The binder covered a mostly helical face of damage-inducible protein CinA, from Anaerolineaceae. That surface combined a stretch rich in charged side chains, an exposed loop and a greasier patch where a helix met neighbouring strands. The binder was a 77-residue miniprotein built largely of strands. All structures and outcomes here were computed, and none was tested experimentally.

Target sequence: MASEKIEALLGALLIQKRMYLATAESCTGGLIANRITDIPGSSAYFLGGMVTYSYPSKMQWLGVKEETLNRYGAVSRETVVEMAFGVAHNLESICDASKLITIAVSGIAGPDGGTPTKPVGFVWIGWFFNNDLRATSFQFQGDRILIKNQSVDQALLGAYNWLLDLPN

Starting binder: MKELGDISFYEDDELTVIGATKEQLENPNIPIKVLAMSKDPELAKKFLKEHGLDKKYDFQQFKMDDGEYFLIGTPKK

Modelled complex:
């Protein structure tokens, strides 16, 4: 039975595959975790998340390298790769990596903070699962709240599509 | 090759290597010690070997959607 909400579809798929989920958020401020936990029973698969809203928290909590942030900025492929890998590493004593998919998001929700090469609405999303990394960027439209919600939608959808494509 | 010093950053047309800072290396919570990126993973492996990084860290190789490879070095077990 399909749900119209992506977080419900993802949760059902995680249960079906006996897998777990964890998050590393920045611009979304915890909204990914909030959407996940809106689904009753999400504690069966959601291990938790980290909101690393500053350079020091990305470095100290997730292990993002200082030179990565200095060279590429927080909104970059390199940063979300390190964030997604980092949260998976933090949970390796709790959950086997072959059973855990992680999501990382970093972007510019606005209204300030944009640049010509990284305008407001520019967001990187990364995923890590089973010795594979995926990362992609998006240019979202709208105000701060719309950009955050679109980021969550794409972050959850990317995890869902990855798991849907796995062999049964 | 490690006696040639710590590498925090290296970049040319074919290879980028980012290392953790000395301060970050002292933090046990830093999982990624080295990130190497190249369209040619053998160039990255050669660099890591020449600088002794392959003896200090375990490397995992990931092929990204655009064909670039990420080699991620973590502490040895």
């Amino acid at each position: 039975m399909a749900s119209e909400k992506i977080e419900a579809l993802l949760g059902a798929l995680l249960i079906q595959k006996r897998m777990y989920l964890a998050t590393a958020e920045s611009c979304t401020g915890g909204l990914i975790a909030n959407r996940i936990t809106d689904i009753p029973g999400s504690s069966a698969y959601f291990l938790g998340g980290m909101v690393t809203y500053s350079y020091p928290s990305k470095m100290q909590w997730l292990g993002v390298k200082e030179e990565t942030l200095n060279r590429y900025g927080a909104v970059s492929r390199e940063t979300v790769v390190e964030m997604a890998f980092g949260v998976a590493h933090n949970l390796e004593s709790i959950c086997d990596a072959s059973k855990l998919i992680t999501i990382a998001v970093s972007g510019i929700a606005g209204p300030d903070g944009g640049t010509p090469t990284k305008p407001v609405g520019f967001v990187w999303i990364g995923w890590f699962f089973n010795n594979d990394l995926r990362a992609t960027s998006f240019q979202f439209q709208g105000d701060r709240i719309l950009i955050k919600n679109q980021s969550v939608d794409q972050a959850l959808l990317g995890a869902y599509n990855w798991l849907l494509d796995l062999p049964n | 090759m490690k006696e040639l010093g710590d590498i925090s950053f290296y970049e040319d047309d074919e290879l980028t290597v980012i290392g953790a800072t000395k301060e970050q290396l002292e933090n046990p919570n830093i999982p990624i010690k080295v990130l190497a990126m190249s369209k040619d993973p053998e160039l990255a492996k050669k660099f890591l070997k020449e600088h002794g990084l392959d003896k200090k860290y375990d490397f995992q190789q990931f092929k990204m959607d655009d064909g670039e490879y990420f080699l991620i070095g973590t502490p040895k077990k």

Each trial added mutations to the baseline, meaning the best design up to that point.

## Trial 1: Positions 3 and 35

With p.Glu3Lys and p.Leu35Val, the binder was predicted to hold the target more firmly. Its Leu35, on the third strand, had only grazed the target's Lys65, Glu78 and Glu82, whereas valine settled against Lys65 and Glu82. A compact, strand-friendly side chain may have fitted better, though the mutations were not tested separately. Loop position 3 made no lasting contact before or after. Both were carried forward.

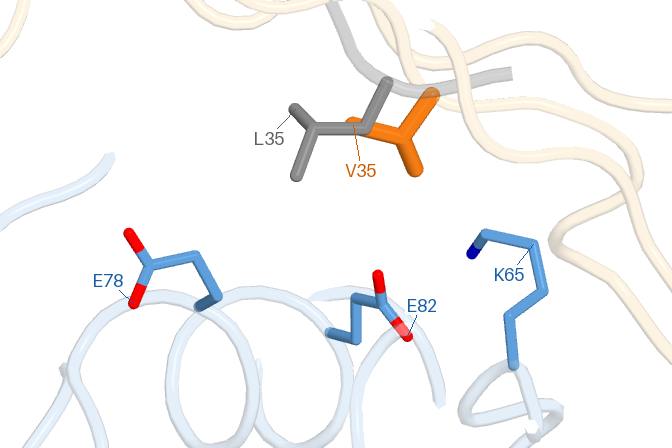
The p.Leu35Val site with target Lys65, Glu78 and Glu82, showing the old side chain in gray, the new in orange and target residues in blue. The close-ups each come from a single predicted structure, whose polar contacts are dashed; the text follows the consensus of the predictions, so the two can differ.

## Trial 2: Positions 9 and 62

The p.Phe9Ser and p.Phe62Met variant performed far worse than the baseline in the prediction. The binder's Phe62, on the fourth strand, had lain against the target's Phe85, Phe128, Asn131, Asp132 and Leu133; methionine kept only Leu133. On the first strand, serine barely reached target Glu67 and Arg71, which Phe9 had covered. Losing two broad rings probably cost too much packing.

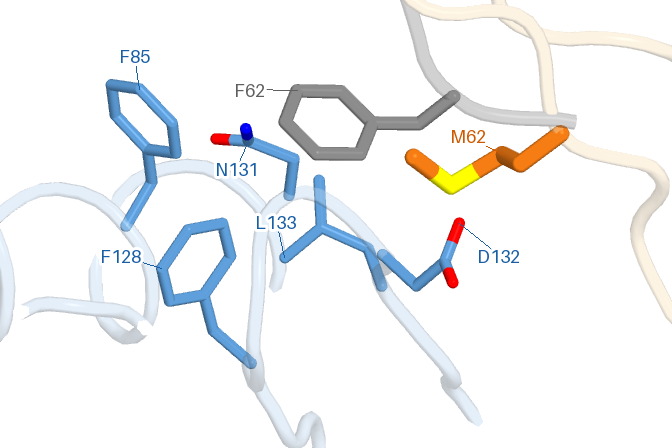
The p.Phe62Met site with target Phe85, Phe128, Asn131, Asp132 and Leu133.

## Trial 3: Positions 60, 65 and 70

Predicted affinity fell sharply with p.Gln60Arg, p.Asp65Glu and p.Phe70Tyr. The arginine stayed on target Phe85 and added a hydrogen bond to Asn131, while the loop glutamate brushed Arg134 and Ala135. On the binder's fifth strand, tyrosine hydrogen-bonded to target Arg77 and kept Val81, but lost phenylalanine's packing on Arg77 and Glu78. The new hydrogen bonds may not have repaid that loss.

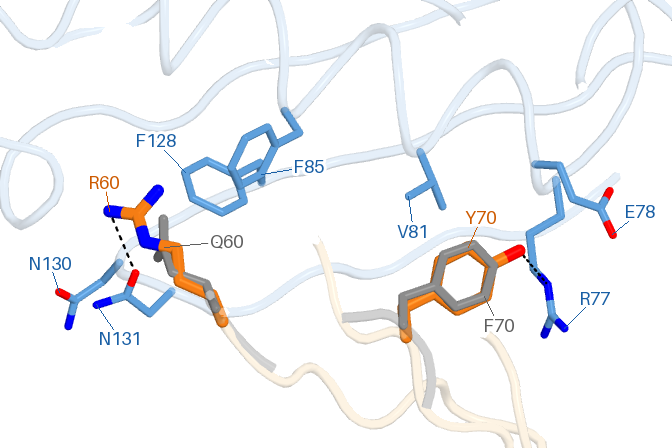
The p.Phe70Tyr and p.Gln60Arg sites with target Arg77, Glu78, Val81, Phe85 and Asn131.

## Trial 4: Positions 34 and 74

With p.Val34Ser and p.Thr74Glu, the modelled hold was much weaker. Glutamate kept threonine's contacts with target Phe85 and His89 and hydrogen-bonded to the histidine, but it brought a negative charge near Glu92. Serine gave up a faint contact with target Lys65, and the binder's neighbouring Val35 lost that lysine too. Charge repulsion or a less stable strand could have been responsible.

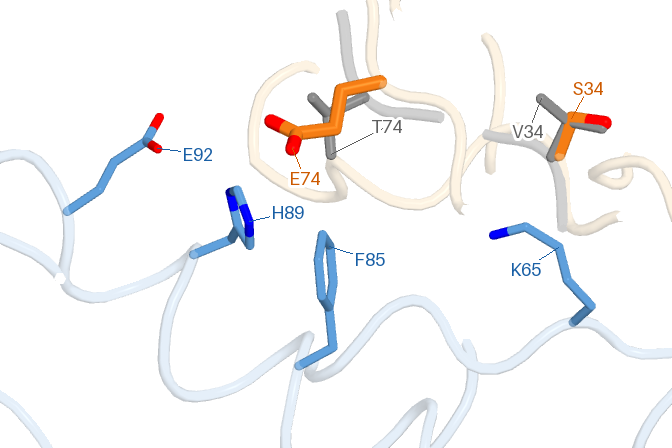
The p.Thr74Glu and p.Val34Ser sites with target Lys65, Phe85, His89 and Glu92.

## Trial 5: Positions 24 and 70

The p.Gln24Asn and p.Phe70Leu variant fared far worse than the baseline, with no reliable predicted binding arrangement. The binder's Gln24, in its first helix, had hydrogen-bonded to the backbone of target Met59 and Val64, and Phe70 had rested on Arg77, Glu78 and Val81. Both replacements were smaller and may have fallen short of those partners.

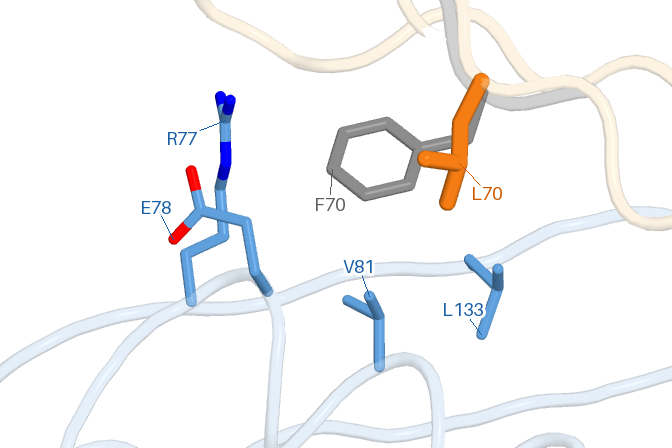
The p.Phe70Leu site with target Arg77, Glu78, Val81 and Leu133.

## Trial 6: Positions 34, 62 and 68

Computed affinity dropped steeply with p.Val34Ile, p.Phe62Glu and p.Glu68Gln, and the binder could not be placed confidently. Its Val34 had only skimmed target Lys65, while its Glu68 had formed a salt bridge with Arg77. Replacing Phe62 with an acid, in a largely greasy patch beside target Asp132, seemed the likeliest cause.

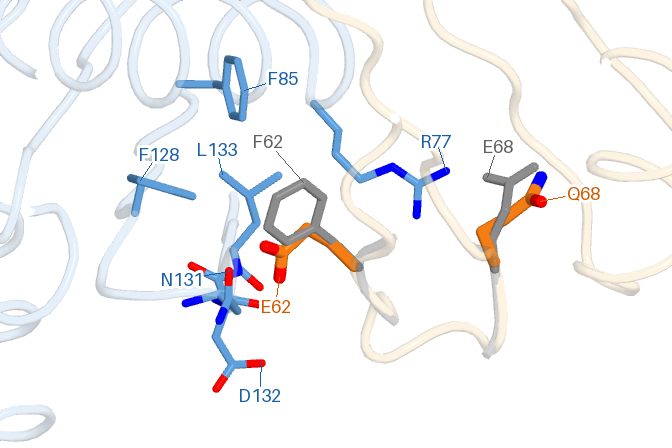
The p.Phe62Glu and p.Glu68Gln sites, laid onto the earlier design's pose, with target Arg77, Phe85, Phe128, Asp132 and Leu133.

## Trial 7: Positions 18, 24 and 62

With p.Ile18Trp, p.Gln24Phe and p.Phe62Tyr, the binder was predicted to hold far less firmly, again without a trustworthy arrangement. Its Ile18, on the second strand, had nestled against target Lys65, Glu67, Thr68 and Tyr72, where tryptophan may have been too bulky. Phenylalanine could not supply Gln24's hydrogen bonds, and tyrosine added a polar hydroxyl to a well-packed ring. Any of these could have hurt.

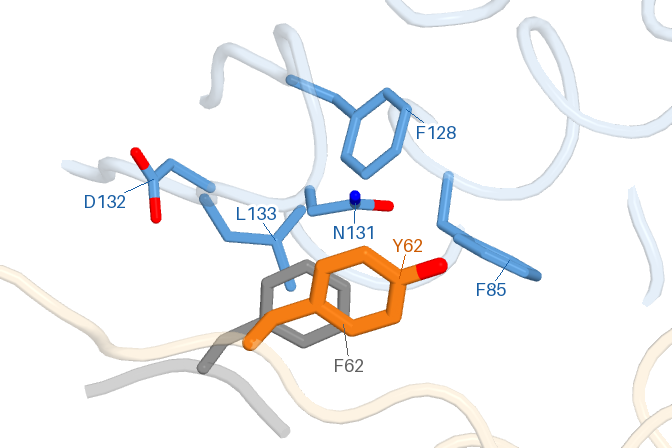
The p.Phe62Tyr site with target Phe85, Phe128, Asn131, Asp132 and Leu133.

## Trial 8: Positions 24, 31 and 32

The p.Gln24His, p.Pro31Asp and p.Ile32Leu variant was computed to perform well below the baseline. Histidine touched target Met59 but made neither of glutamine's backbone hydrogen bonds. In the binder's loop, aspartate kept target His89, lost proline's contact with Leu62 and sat near the like-charged Glu92. Leucine preserved the packing on Glu82 and Phe85, so suspicion fell on the other two mutations.

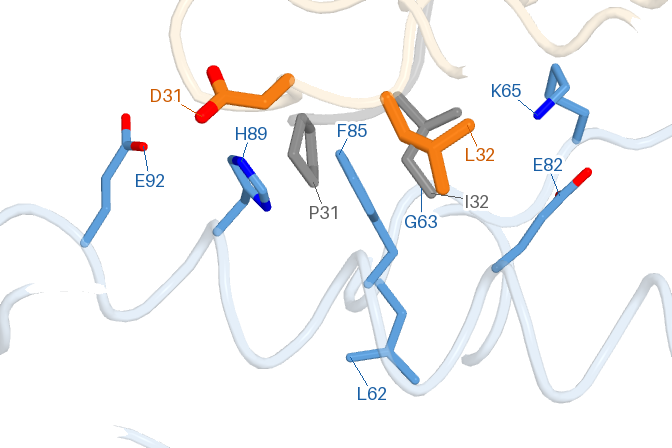
The p.Ile32Leu and p.Pro31Asp sites with target Leu62, Glu82, Phe85, His89 and Glu92.

## Trial 9: Positions 30, 35 and 68

Predicted affinity went down markedly with p.Ile30Pro, p.Val35Gln and p.Glu68Val. Proline shifted the loop's contact from target Gln60 to Leu62 while keeping Gly63. Glutamine hydrogen-bonded to target Glu82 but let go of Lys65, and valine gave up the salt bridge to Arg77. Two consecutive prolines may have constrained the binder's loop awkwardly, but no single cause was established.

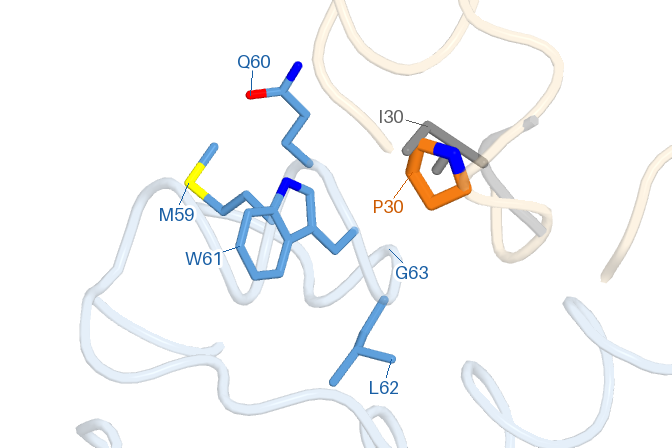
The p.Ile30Pro site with target Gln60, Leu62 and Gly63.

## Trial 10: Positions 24 and 30

With p.Gln24Asn and p.Ile30Tyr, the binder held about as firmly as before in the prediction. Asparagine made no lasting contact, but tyrosine took over the hydrogen bonds to the backbone of target Met59 and Val64, and packed against Met59 and Gly63. The binder's Lys77 also gained a salt bridge to target Glu92. Tyrosine apparently stood in for glutamine, suggesting that the bonds mattered more than which residue supplied them. The baseline stayed unchanged.

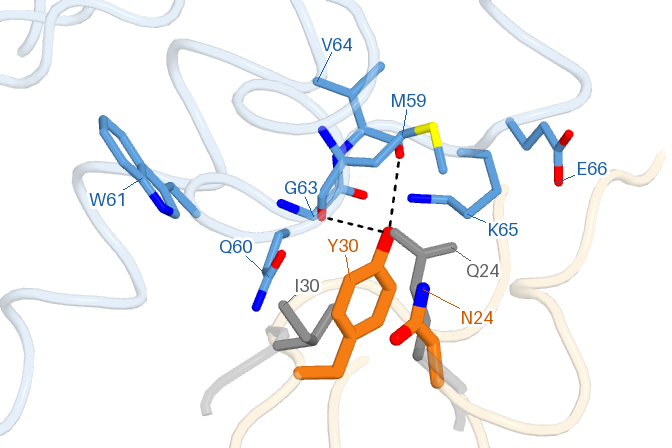
The p.Ile30Tyr and p.Gln24Asn sites with target Met59, Gln60, Gly63 and Val64.

## Trial 11: Positions 33, 60 and 68

The p.Lys33Ile, p.Gln60Arg and p.Glu68Val variant outperformed the baseline in the prediction. Isoleucine, like lysine, only brushed target Lys65, and arginine lay on Phe85 as glutamine had. Valine lost the salt bridge to target Arg77 but also removed a negative charge near Glu78. The binder's Pro31 gained contacts with target Gly63 and Asn90, and its Ile32 with Gly63.

Less repulsion and a snugger loop may have helped. Both p.Gln60Arg and p.Glu68Val had appeared in losing variants, so their companions evidently mattered. All three mutations joined the baseline.

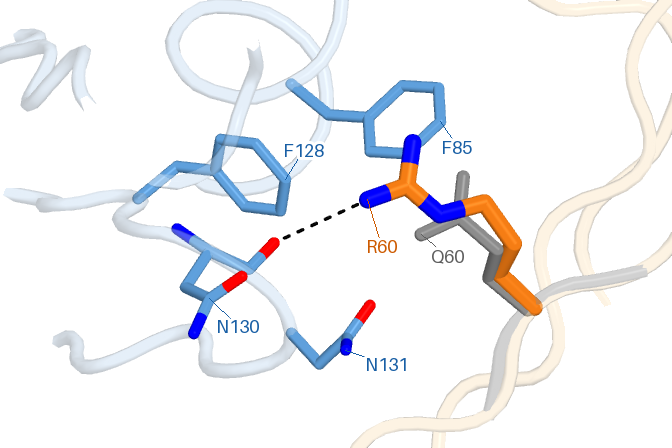
The p.Gln60Arg site with target Phe85, Phe128, Asn130 and Asn131.

## Trial 12: Positions 11, 18 and 31

Modelled affinity plunged with p.Glu11Asp, p.Ile18Gln and p.Pro31Asp, and no dependable arrangement emerged. The binder's Glu11 had paired with target Arg71, Ile18 had lain on Lys65 and Glu67, and Pro31 had touched Leu62, Gly63, Gly86, His89 and Asn90. Shortening the acid while making two nonpolar contacts polar probably disturbed too much at once.

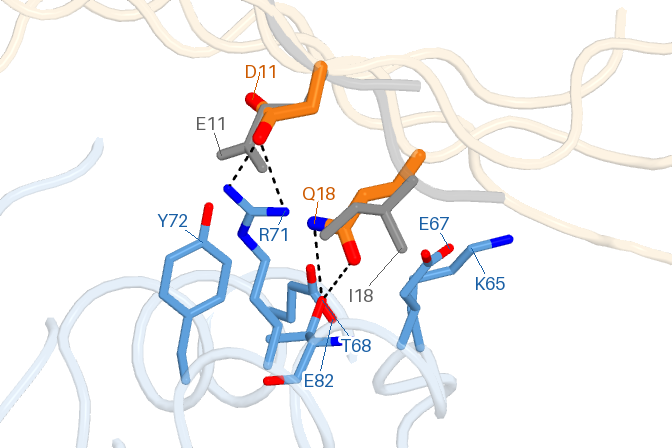
The p.Ile18Gln and p.Glu11Asp sites with target Lys65, Glu67, Arg71 and Tyr72.

## Trial 13: Positions 8, 9 and 26

With p.Ser8Gln, p.Phe9Leu and p.Glu26Arg, the predicted hold grew firmer. The loop glutamine just reached target Glu67, which serine had not. Leucine kept phenylalanine's contact with Glu67 but lost Arg71, and position 26, in the binder's helix, made no steady contact either way. These contacts did not explain the gain, though a more positive binder might suit this glutamate-rich surface. All three were kept.

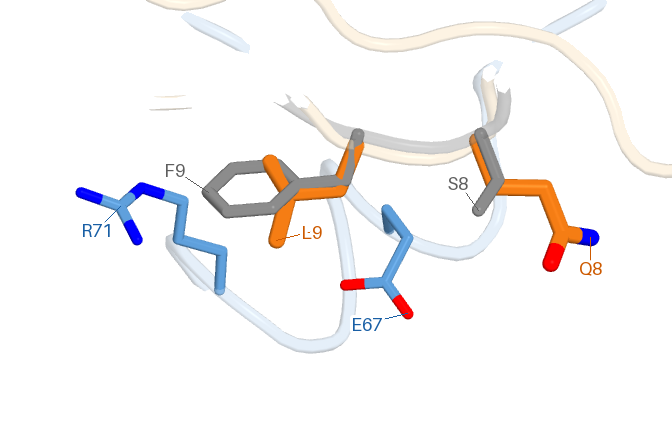
The p.Phe9Leu and p.Ser8Gln sites with target Glu67 and Arg71.

## Trial 14: Positions 18 and 30

The p.Ile18Val and p.Ile30Ala variant was predicted to do far worse than the baseline. Valine still met target Lys65 and Glu67, but alanine scarcely reached Gly63. The binder's Gln24 swapped its backbone hydrogen bond from target Met59 to Glu66, and Pro31 lost Leu62. Despite a new bond from binder Asn27 to the backbone of target Gln60, the smaller side chains seemed to unsettle this region.

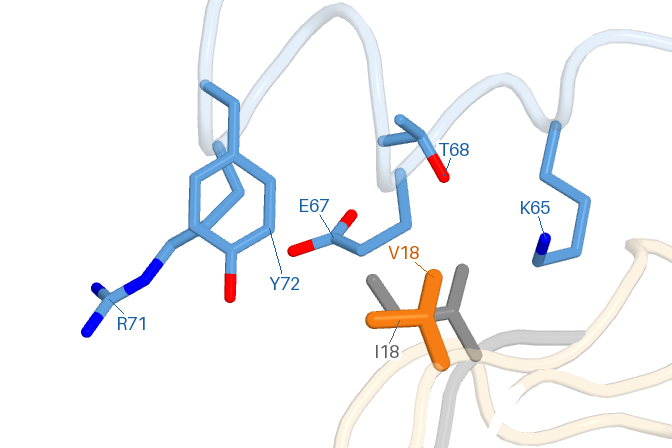
The p.Ile18Val site with target Lys65, Glu67, Thr68 and Tyr72.

## Trial 15: Positions 24, 34 and 62

Predicted affinity declined steeply with p.Gln24Asn, p.Val34Pro and p.Phe62Tyr. Asparagine lost both backbone hydrogen bonds, this time with no tyrosine at position 30 to replace them. Tyr62 kept most of phenylalanine's target partners but lost Phe85. Proline made no steady contact, yet may have distorted the third strand. The whole binder shifted, and its Pro31 came away from target Leu62, Gly86 and Asn90.

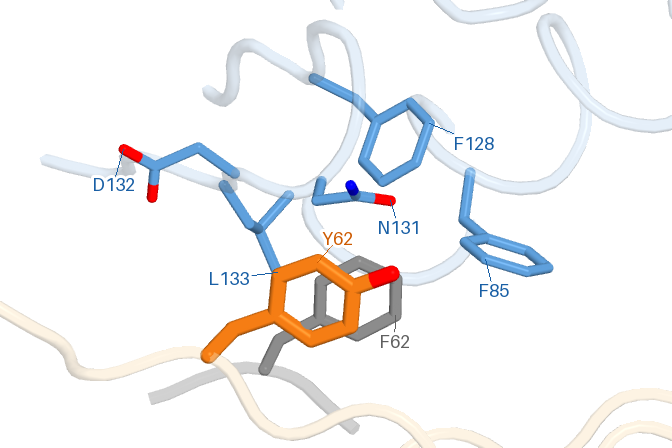
The p.Phe62Tyr site with target Phe85, Phe128, Asn131, Asp132 and Leu133.

## Trial 16: Positions 18, 30 and 60

With p.Ile18Leu, p.Ile30Arg and p.Arg60Lys, the computed hold was much looser. Leucine traded target Lys65 for Thr68 and Tyr72, arginine lost isoleucine's contact with Gly63, and lysine only grazed Phe85 and Asn131. The binder's Gln24 again lost target Met59, consistent with Ile30 helping to position it.

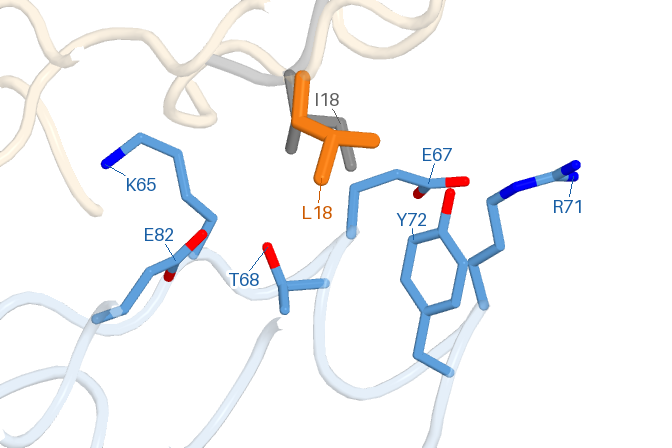
The p.Ile18Leu site with target Lys65, Glu67, Thr68 and Tyr72.

## What the target wants

The best design came from trial 13. It had a confidently modelled interface and was predicted to bind far better than the start, carrying p.Glu3Lys, p.Ser8Gln, p.Phe9Leu, p.Glu26Arg, p.Lys33Ile, p.Leu35Val, p.Gln60Arg and p.Glu68Val.

Final binder: MKKLGDIQLYEDDELTVIGATKEQLRNPNIPIIVVAMSKDPELAKKFLKEHGLDKKYDFRQFKMDDGVYFLIGTPKK

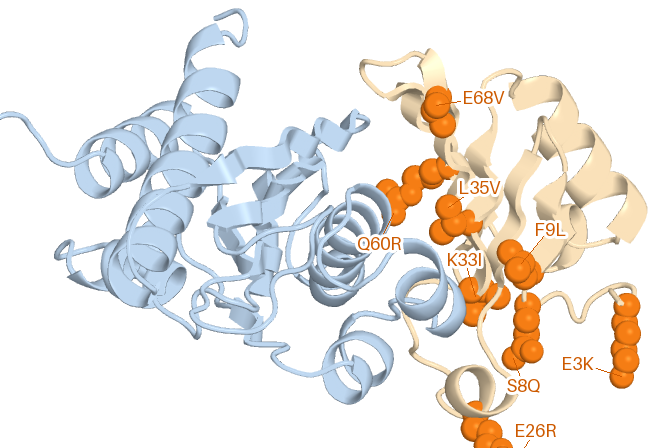
The final complex, with the target in pale blue, the binder in pale orange and side chains that differ from the start as orange spheres.

Because mutations always came in groups, individual preferences remained inferences. The predictions favored phenylalanine at binder position 62, against target Phe85, Phe128 and Leu133, and at 70, across Arg77, Glu78 and Val81. The binder's Ile32, Arg60, Ile72 and Thr74 completed the cover over target Phe85.

They also favored hydrogen bonds to the backbone of target Met59 and Val64, supplied by binder Gln24 or, in one variant, Tyr30. Nearby, the preferred binder loop was nonpolar, with Ile30, Pro31 and Ile32 around target Gly63. Leucine at 9, isoleucine at 18 and valine at 35 suited the target's charged stretch. Salt bridges from binder Glu11 to target Arg71 and binder Asp66 to target Arg77 remained, while the one from position 68 was dispensable.

The predictions argued against acids at binder positions 31 and 74, near target Glu92, against replacing either key phenylalanine or Ile18, and against removing Gln24 without another donor to reach the target's backbone.